Shaping a minibinder for Mycobacterium tuberculosis phosphoribosylglycinamide formyltransferase

The surface we want to cover is a patchwork of loops and helices on phosphoribosylglycinamide formyltransferase from Mycobacterium tuberculosis. It offers several arginines, a methionine beside a phenylalanine, and a scattering of histidines and acidic residues.

Here is the target: MQEPLRVPPSAPARLVVLASGTGSLLRSLLDAAVGDYPARVVAVGVDRECRAAEIAAEASVPVFTVRLADHPSRDAWDVAITAATAAHEPDLVVSAGFMRILGPQFLSRFYGRTLNTHPALLPAFPGTHGVADALAYGVKVTGATVHLVDAGTDTGPILAQQPVPVLDGDDEETLHERIKVTERRLLVAAVAALATHGVTVVGRTATMGRKVTIG

And here is the starting binder, 76 residues long, which meets it with its second and third helices: MKKTLVELLQELIDKIKEVDEDLPKDEYEFLYEKIGDEIVDENQDELSELEIFELVHLIDEIIKFEVIKRAEKAQQ

The two are predicted to dock like this:
């Protein structure tokens, strides 16, 4: 029997957000992480020049940049992003539109405390084409998933899911935008729940003691 | 003029073929990843968020295929 992974409550949790792009998930976390919200964004890590870095700077949140091009190997990059993230002493890490696979050094340090979102109801439609695949298959309900990051792609224990209808006339862009609204809200709720309650993982089952819901 | 995803992927393949055939796997795989990263960086301002996600993941799949193909050839 595998030993349970236990991640204790961390409120008020220190969040590091990793991003590579437009930063819409980051903006949602920044907007939500005020007042009584049980977490704060203490730094944003990026792997390139991107809008997310500008959003962080506008919010007076420290930004660190760890480019692949600046390192002699993937292992060196893995060490560098792990160290840069750790320097901010995060309780939780949020992969929010981050384009790089996180390596073994990062995962050995932050497993159980790193979250990601996926624009489908996992295990259905994993991978880069989840929205297009759902549409092509003709499902009437898809959704968003928040999960812990492990060594695979979209394979970690699921923390929360929320359904999203597929509407007549949707194309990939319109469906993806509807899913993104749900993704942002679900991520904000999942971070709050994890910070407040922690999580216990047995096998693939993650239990936070309270169901994460939006709306 | 905005390049199509097909044109960008062809550029990736062409640049991968120029990588030194004598490099060990860890080195050529990382060079392939750097080439892919450069293509994204040079073109991302012309692409929508969805197009960027598609490009990144297609690049990753091509790199995976090319690494496997090269590794299999080296075993022969």
């Amino acid at each position: 029997m595998q030993e349970p992974l236990r991640v204790p409550p961390s409120a008020p949790a220190r969040l590091v957000v990793l991003a590579s792009g437009t930063g819409s998930l980051l903006r949602s976390l920044l907007d939500a992480a005020v007042g009584d919200y049980p977490a704060r964004v203490v730094a944003v890590g990026v792997d390139r020049e991107c809008r997310a870095a500008e959003i962080a700077a506008e919010a007076s949140v420290p930004v660190f940049t760890v480019r692949l091009a600046d390192h002699p190997s993937r292992d060196a990059w893995d060490v560098a992003i792990t160290a840069a993230t750790a320097a901010h002493e995060p309780d939780l890490v949020v992969s929010a539109g981050f384009m790089r696979i996180l390596g073994p050094q990062f995962l050995s340090r932050f497993y159980g405390r790193t979250l990601n979102t996926h624009p489908a109801l996992l295990p259905a439609f994993p991978g880069t084409h989840g929205v297009a695949d759902a549409l092509a298959y003709g499902v009437k309900v898809t959704g968003a998933t928040v999960h812990l990051v492990d060594a695979g792609t979209d394979t970690g224990p699921i923390l929360a899911q929320q359904p999203v209808p597929v509407l007549d006339g949707d194309d990939e862009e319109t469906l993806h935008e509807r899913i993104k609204v749900t993704e942002r809200r679900l991520l904000v709720a999942a971070v709050a729940a994890l910070a407040t309650h922690g999580v216990t993982v047995v096998g693939r089952t993650a239990t936070m003691g309270r169901k994460v819901t939006i709306g | 003029m905005k390049k199509t995803l097909v044109e960008l992927l062809q550029e990736l393949i062409d640049k991968i073929k120029e990588v030194d055939e004598d490099l060990p796997k860890d080195e050529y795989e990382f060079l392939y990843e750097k080439i892919g990263d450069e293509i994204v960086d040079e073109n991302q301002d012309e692409l929508s968020e969805l197009e960027i996600f598609e490009l990144v993941h297609l690049i990753d799949e091509i790199i995976k295929f090319e690494v496997i193909k090269r590794a299999e050839k080296a075993q022969q």

Every structure and outcome here is computed, and none is measured. Each step changes the baseline, meaning the best binder so far, and is judged against it.

We begin with E49Q, in the binder's third helix. The glutamate hydrogen-bonds to target T22 and forms a salt bridge with target K180. Predicted binding hardly moves, so the baseline stays. Glutamine still reaches T22, through its backbone, and the lost salt bridge seems dispensable.

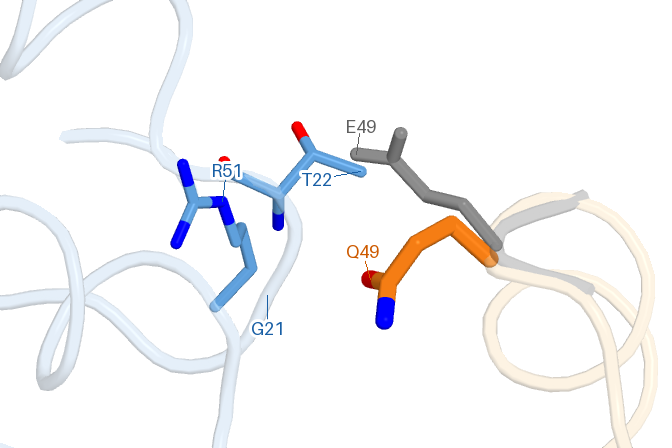
E49Q beside target G21, T22 and R51, with the old side chain gray, the new one orange and the target's residues blue. The close-ups each come from a single predicted structure, whose polar contacts are dashed; a bond that most other predictions lack is treated as absent in the text.

Next is F30Q, in the second helix, where the ring lies against target L68 and H71 through R74. This substitution is predicted to strengthen binding, and we keep it. The binder shifts, Q30 hydrogen-bonds to the backbone of target A69, and binder E29 finds the backbone of target R74. Exposed backbone probably makes this stretch a better home for an amide than for a ring.

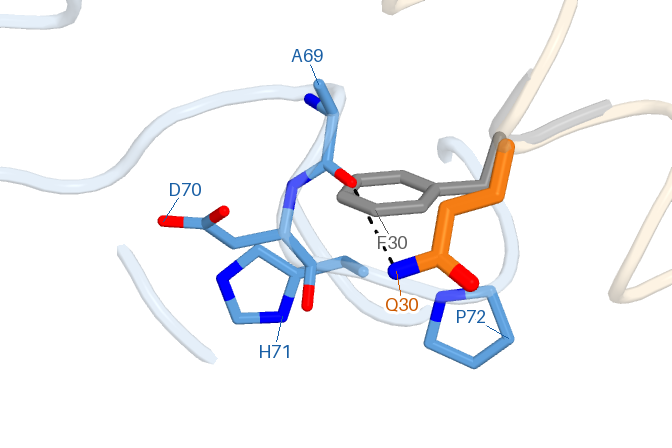
F30Q near target A69, D70, H71 and P72, with the old binder laid onto the new pose.

Now take E54Q with H57T. Binder E54 hydrogen-bonds to target H129, and binder H57 rests on target T128. The pair is predicted to weaken binding greatly and is dropped. The binder can no longer be placed reliably. Its hold on this loop may matter, but we cannot blame either substitution alone.

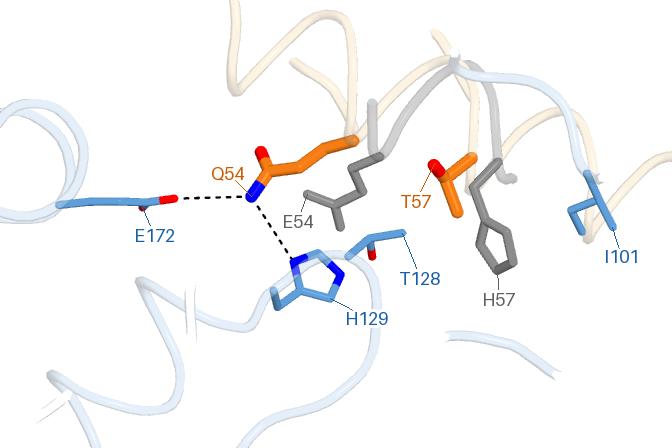
E54Q and H57T with target I101, T128, H129 and E172.

E29K and F53Y also come together. The glutamate touches target S73 and the backbone of R74, while the phenylalanine lies on target F98 and M99. Predicted binding weakens sharply, and neither is kept. With no trustworthy pose, the contacts offer no explanation.

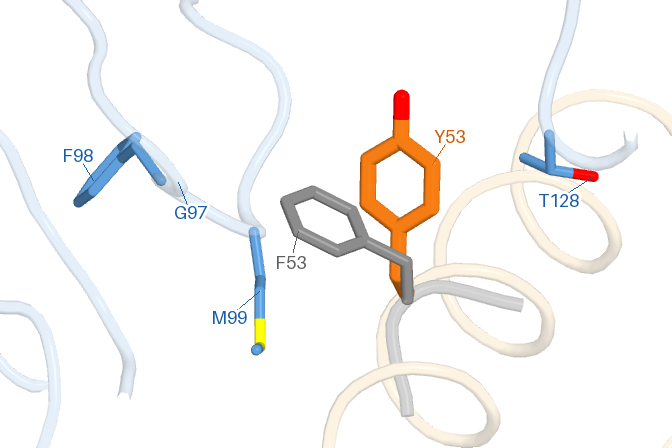
F53Y with target G97, F98, M99 and T128.

V56L enlarges a valine that nestles against target M99 and R100. It is predicted to weaken binding, so valine stays. The new placement is uncertain, though one plausible reading is that leucine needs more room than there is.

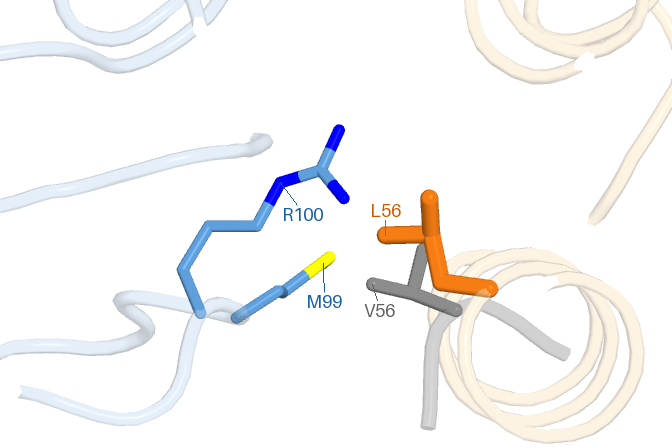
V56L beside target M99 and R100.

The next step pairs F53Y with V56M, replacing residues that both touch target M99. The prediction is weaker binding, and the baseline holds. Tyrosine trades target F98 for T128, methionine extends to target R48, and binder E29 loses its contacts. Extra bulk may displace the binder, although the separate effects are unknown.

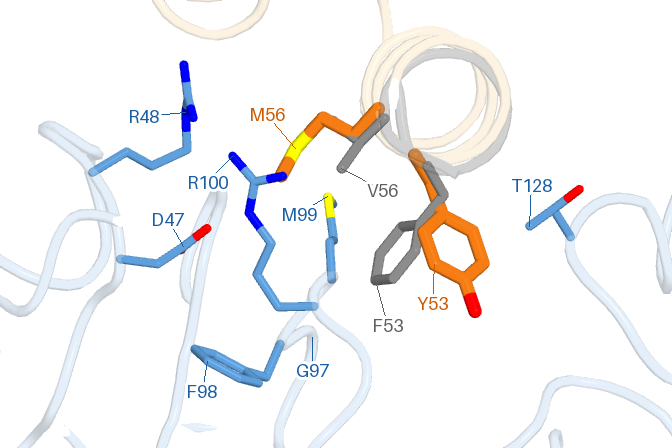
F53Y and V56M among target R48, F98, M99, R100 and T128.

I52Y changes another binder residue resting on target M99. This is predicted to weaken binding, and we set it aside. Tyrosine leaves M99 for target S20 and G21, hydrogen-bonding to the G21 backbone, while binder E29 and L50 lose contacts. The new bond apparently cannot repay those losses.

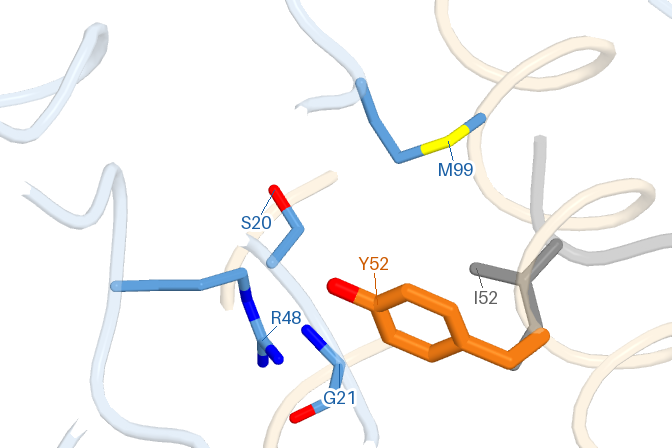
I52Y with target S20, G21, R48 and M99.

What about L50E? The leucine sits against target V131, E172 and H176. Modelled binding weakens, so leucine remains. Glutamate gains a hydrogen bond to H176, but it gives up V131 and brings a negative charge close to E172. Repulsion and lost nonpolar packing are the likely costs.

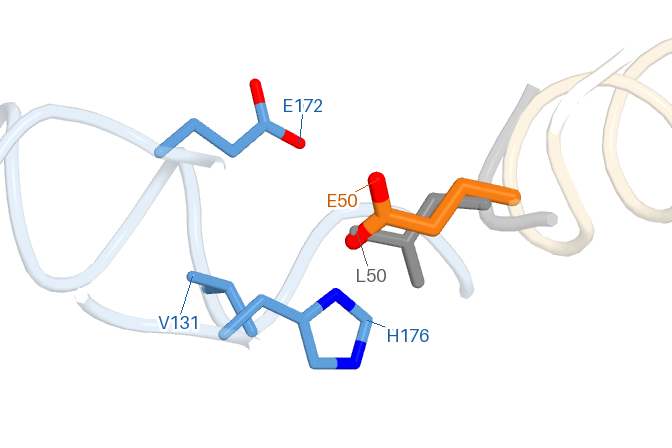
L50E among target V131, E172 and H176.

Back in the second helix, D37E lengthens an aspartate that forms salt bridges with target R67 and R100. It is predicted to strengthen binding slightly and joins the baseline. Glutamate keeps only the bridge to R67, so the contacts do not explain the small gain.

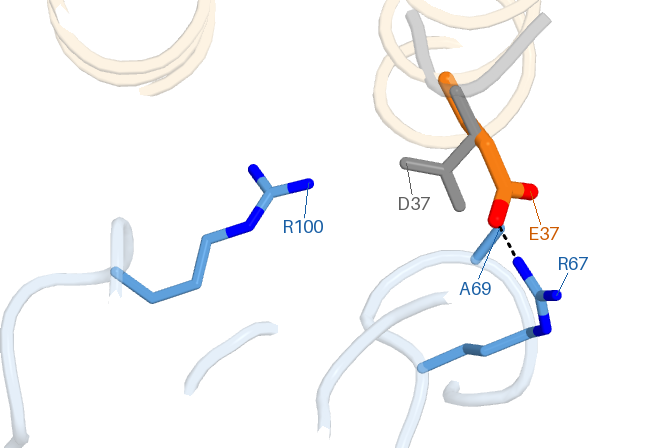
D37E with target R67, A69 and R100.

Now consider E33N with E54R. Binder E33 touches target L68 and pairs with target R74, while binder E54 hydrogen-bonds to target H129. Together they are predicted to strengthen binding greatly, and both are carried forward. Asparagine keeps L68 but loses the salt bridge. Arginine keeps H129, hydrogen-bonds to the backbone of target T128 and forms a salt bridge with target E172. Elsewhere, binder D60 settles against target R100. Placing a positive charge near E172 is an appealing explanation, but this step cannot divide the credit.

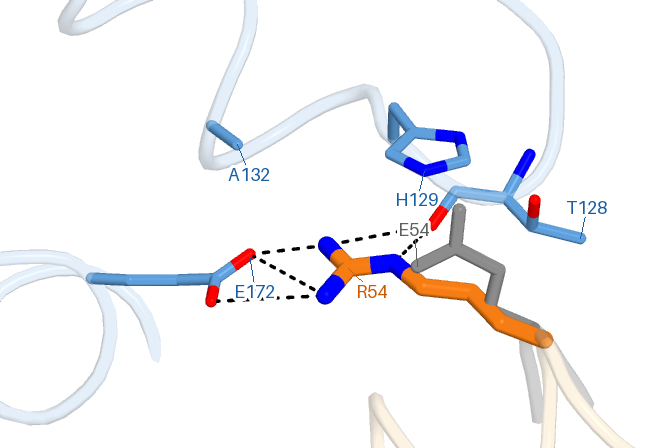
E54R with target T128, H129, A132 and E172.

F53D puts a small acid in place of a ring that now touches only target M99. Predicted binding is essentially unchanged, and phenylalanine stays. Aspartate also contacts M99, suggesting that the ring is not essential here.

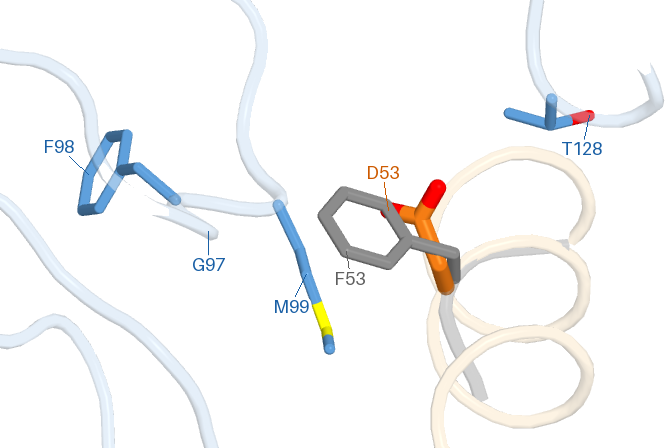
F53D near target G97, F98, M99 and T128.

D26F alters a second-helix residue that only grazes target P72. It makes no appreciable difference to predicted binding and is not kept. Phenylalanine makes equally faint contact, probably because the position lies at the rim of the interface.

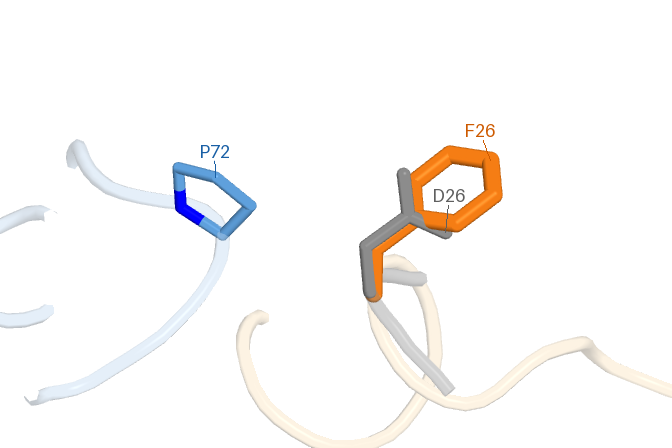
D26F beside target P72.

R54S shortens the arginine that reaches target T128, H129 and E172. The substitution is predicted to weaken binding, so arginine stays. Serine merely brushes the loop, without the hydrogen bonds or salt bridge. Because this change is made alone, it supports a contribution from the arginine, probably through reach and charge, though the part played by E33N remains open.

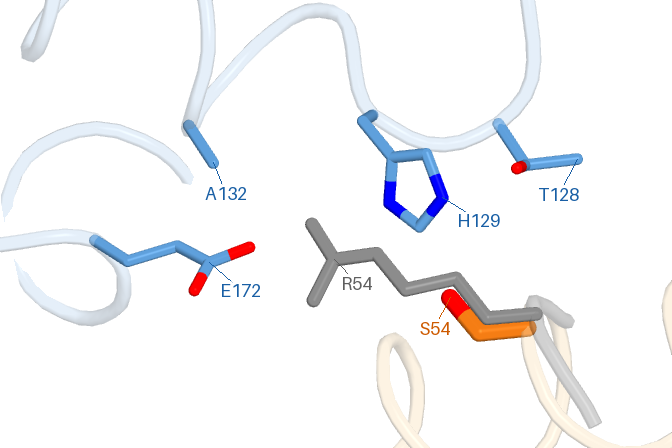
R54S with target T128, H129, A132 and E172.

Then we have E37W with F53L. The glutamate pairs with target R67 and touches target A69, and the phenylalanine rests on target M99. Predicted binding weakens greatly, no dependable pose emerges, and both are dropped. Since binder position 53 tolerates aspartate, suspicion falls on the bulky, uncharged tryptophan, but it is never tested alone.

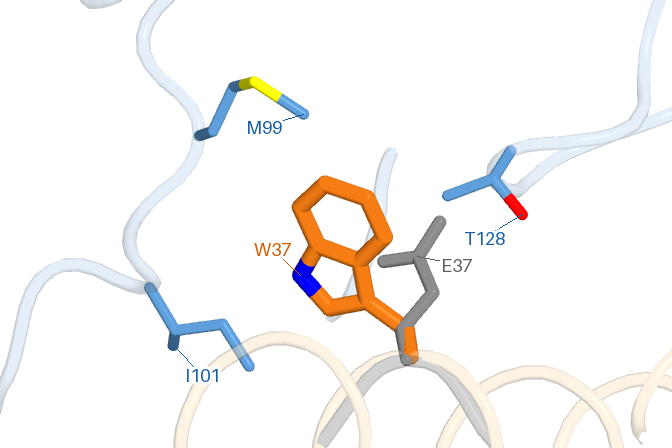
E37W, with the old binder laid onto the new pose and target M99, I101 and T128 drawn.

The best design overall therefore carries F30Q, E33N, D37E and E54R. Its interface is modelled with confidence, and it is predicted to bind far more strongly than the starting binder.

Here is its sequence: MKKTLVELLQELIDKIKEVDEDLPKDEYEQLYNKIGEEIVDENQDELSELEIFRLVHLIDEIIKFEVIKRAEKAQQ

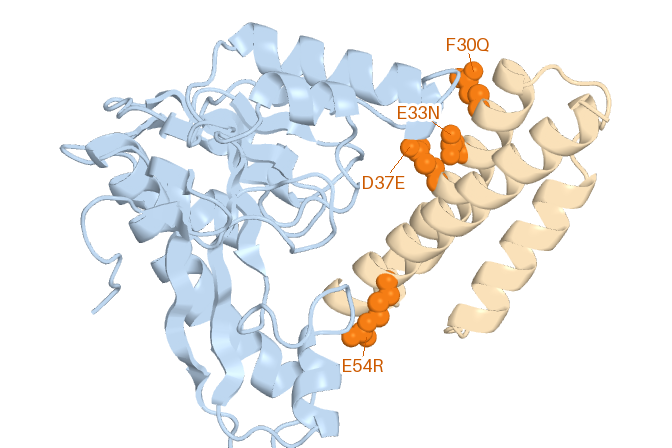
The whole final complex, with the target pale blue, the binder pale orange and side chains that differ from the start as orange spheres.

So what does this target want? Along the binder's second helix, the predictions favor polar side chains: an amide at 30 and a glutamate at 29 to meet target backbone, and an acid at 37 facing target R67, with glutamate slightly ahead of aspartate. Asparagine at 33 is compatible, though its own value is untested.

Along the third helix, they favor a long, positive side chain at 54 to span target T128, H129 and E172, and a nonpolar leucine at 50. Compact aliphatic residues at 52 and 56 cover target M99. In the final model, binder H57 also rests on target I101 and T128, and binder D60 pairs with target R74 and R100.

Binder positions 26, 49 and 53 each tolerate the one substitution tried there alone. What the predictions discourage is an acid at 50 beside target E172, a short side chain at 54, and extra bulk at 52 or 56 around target M99.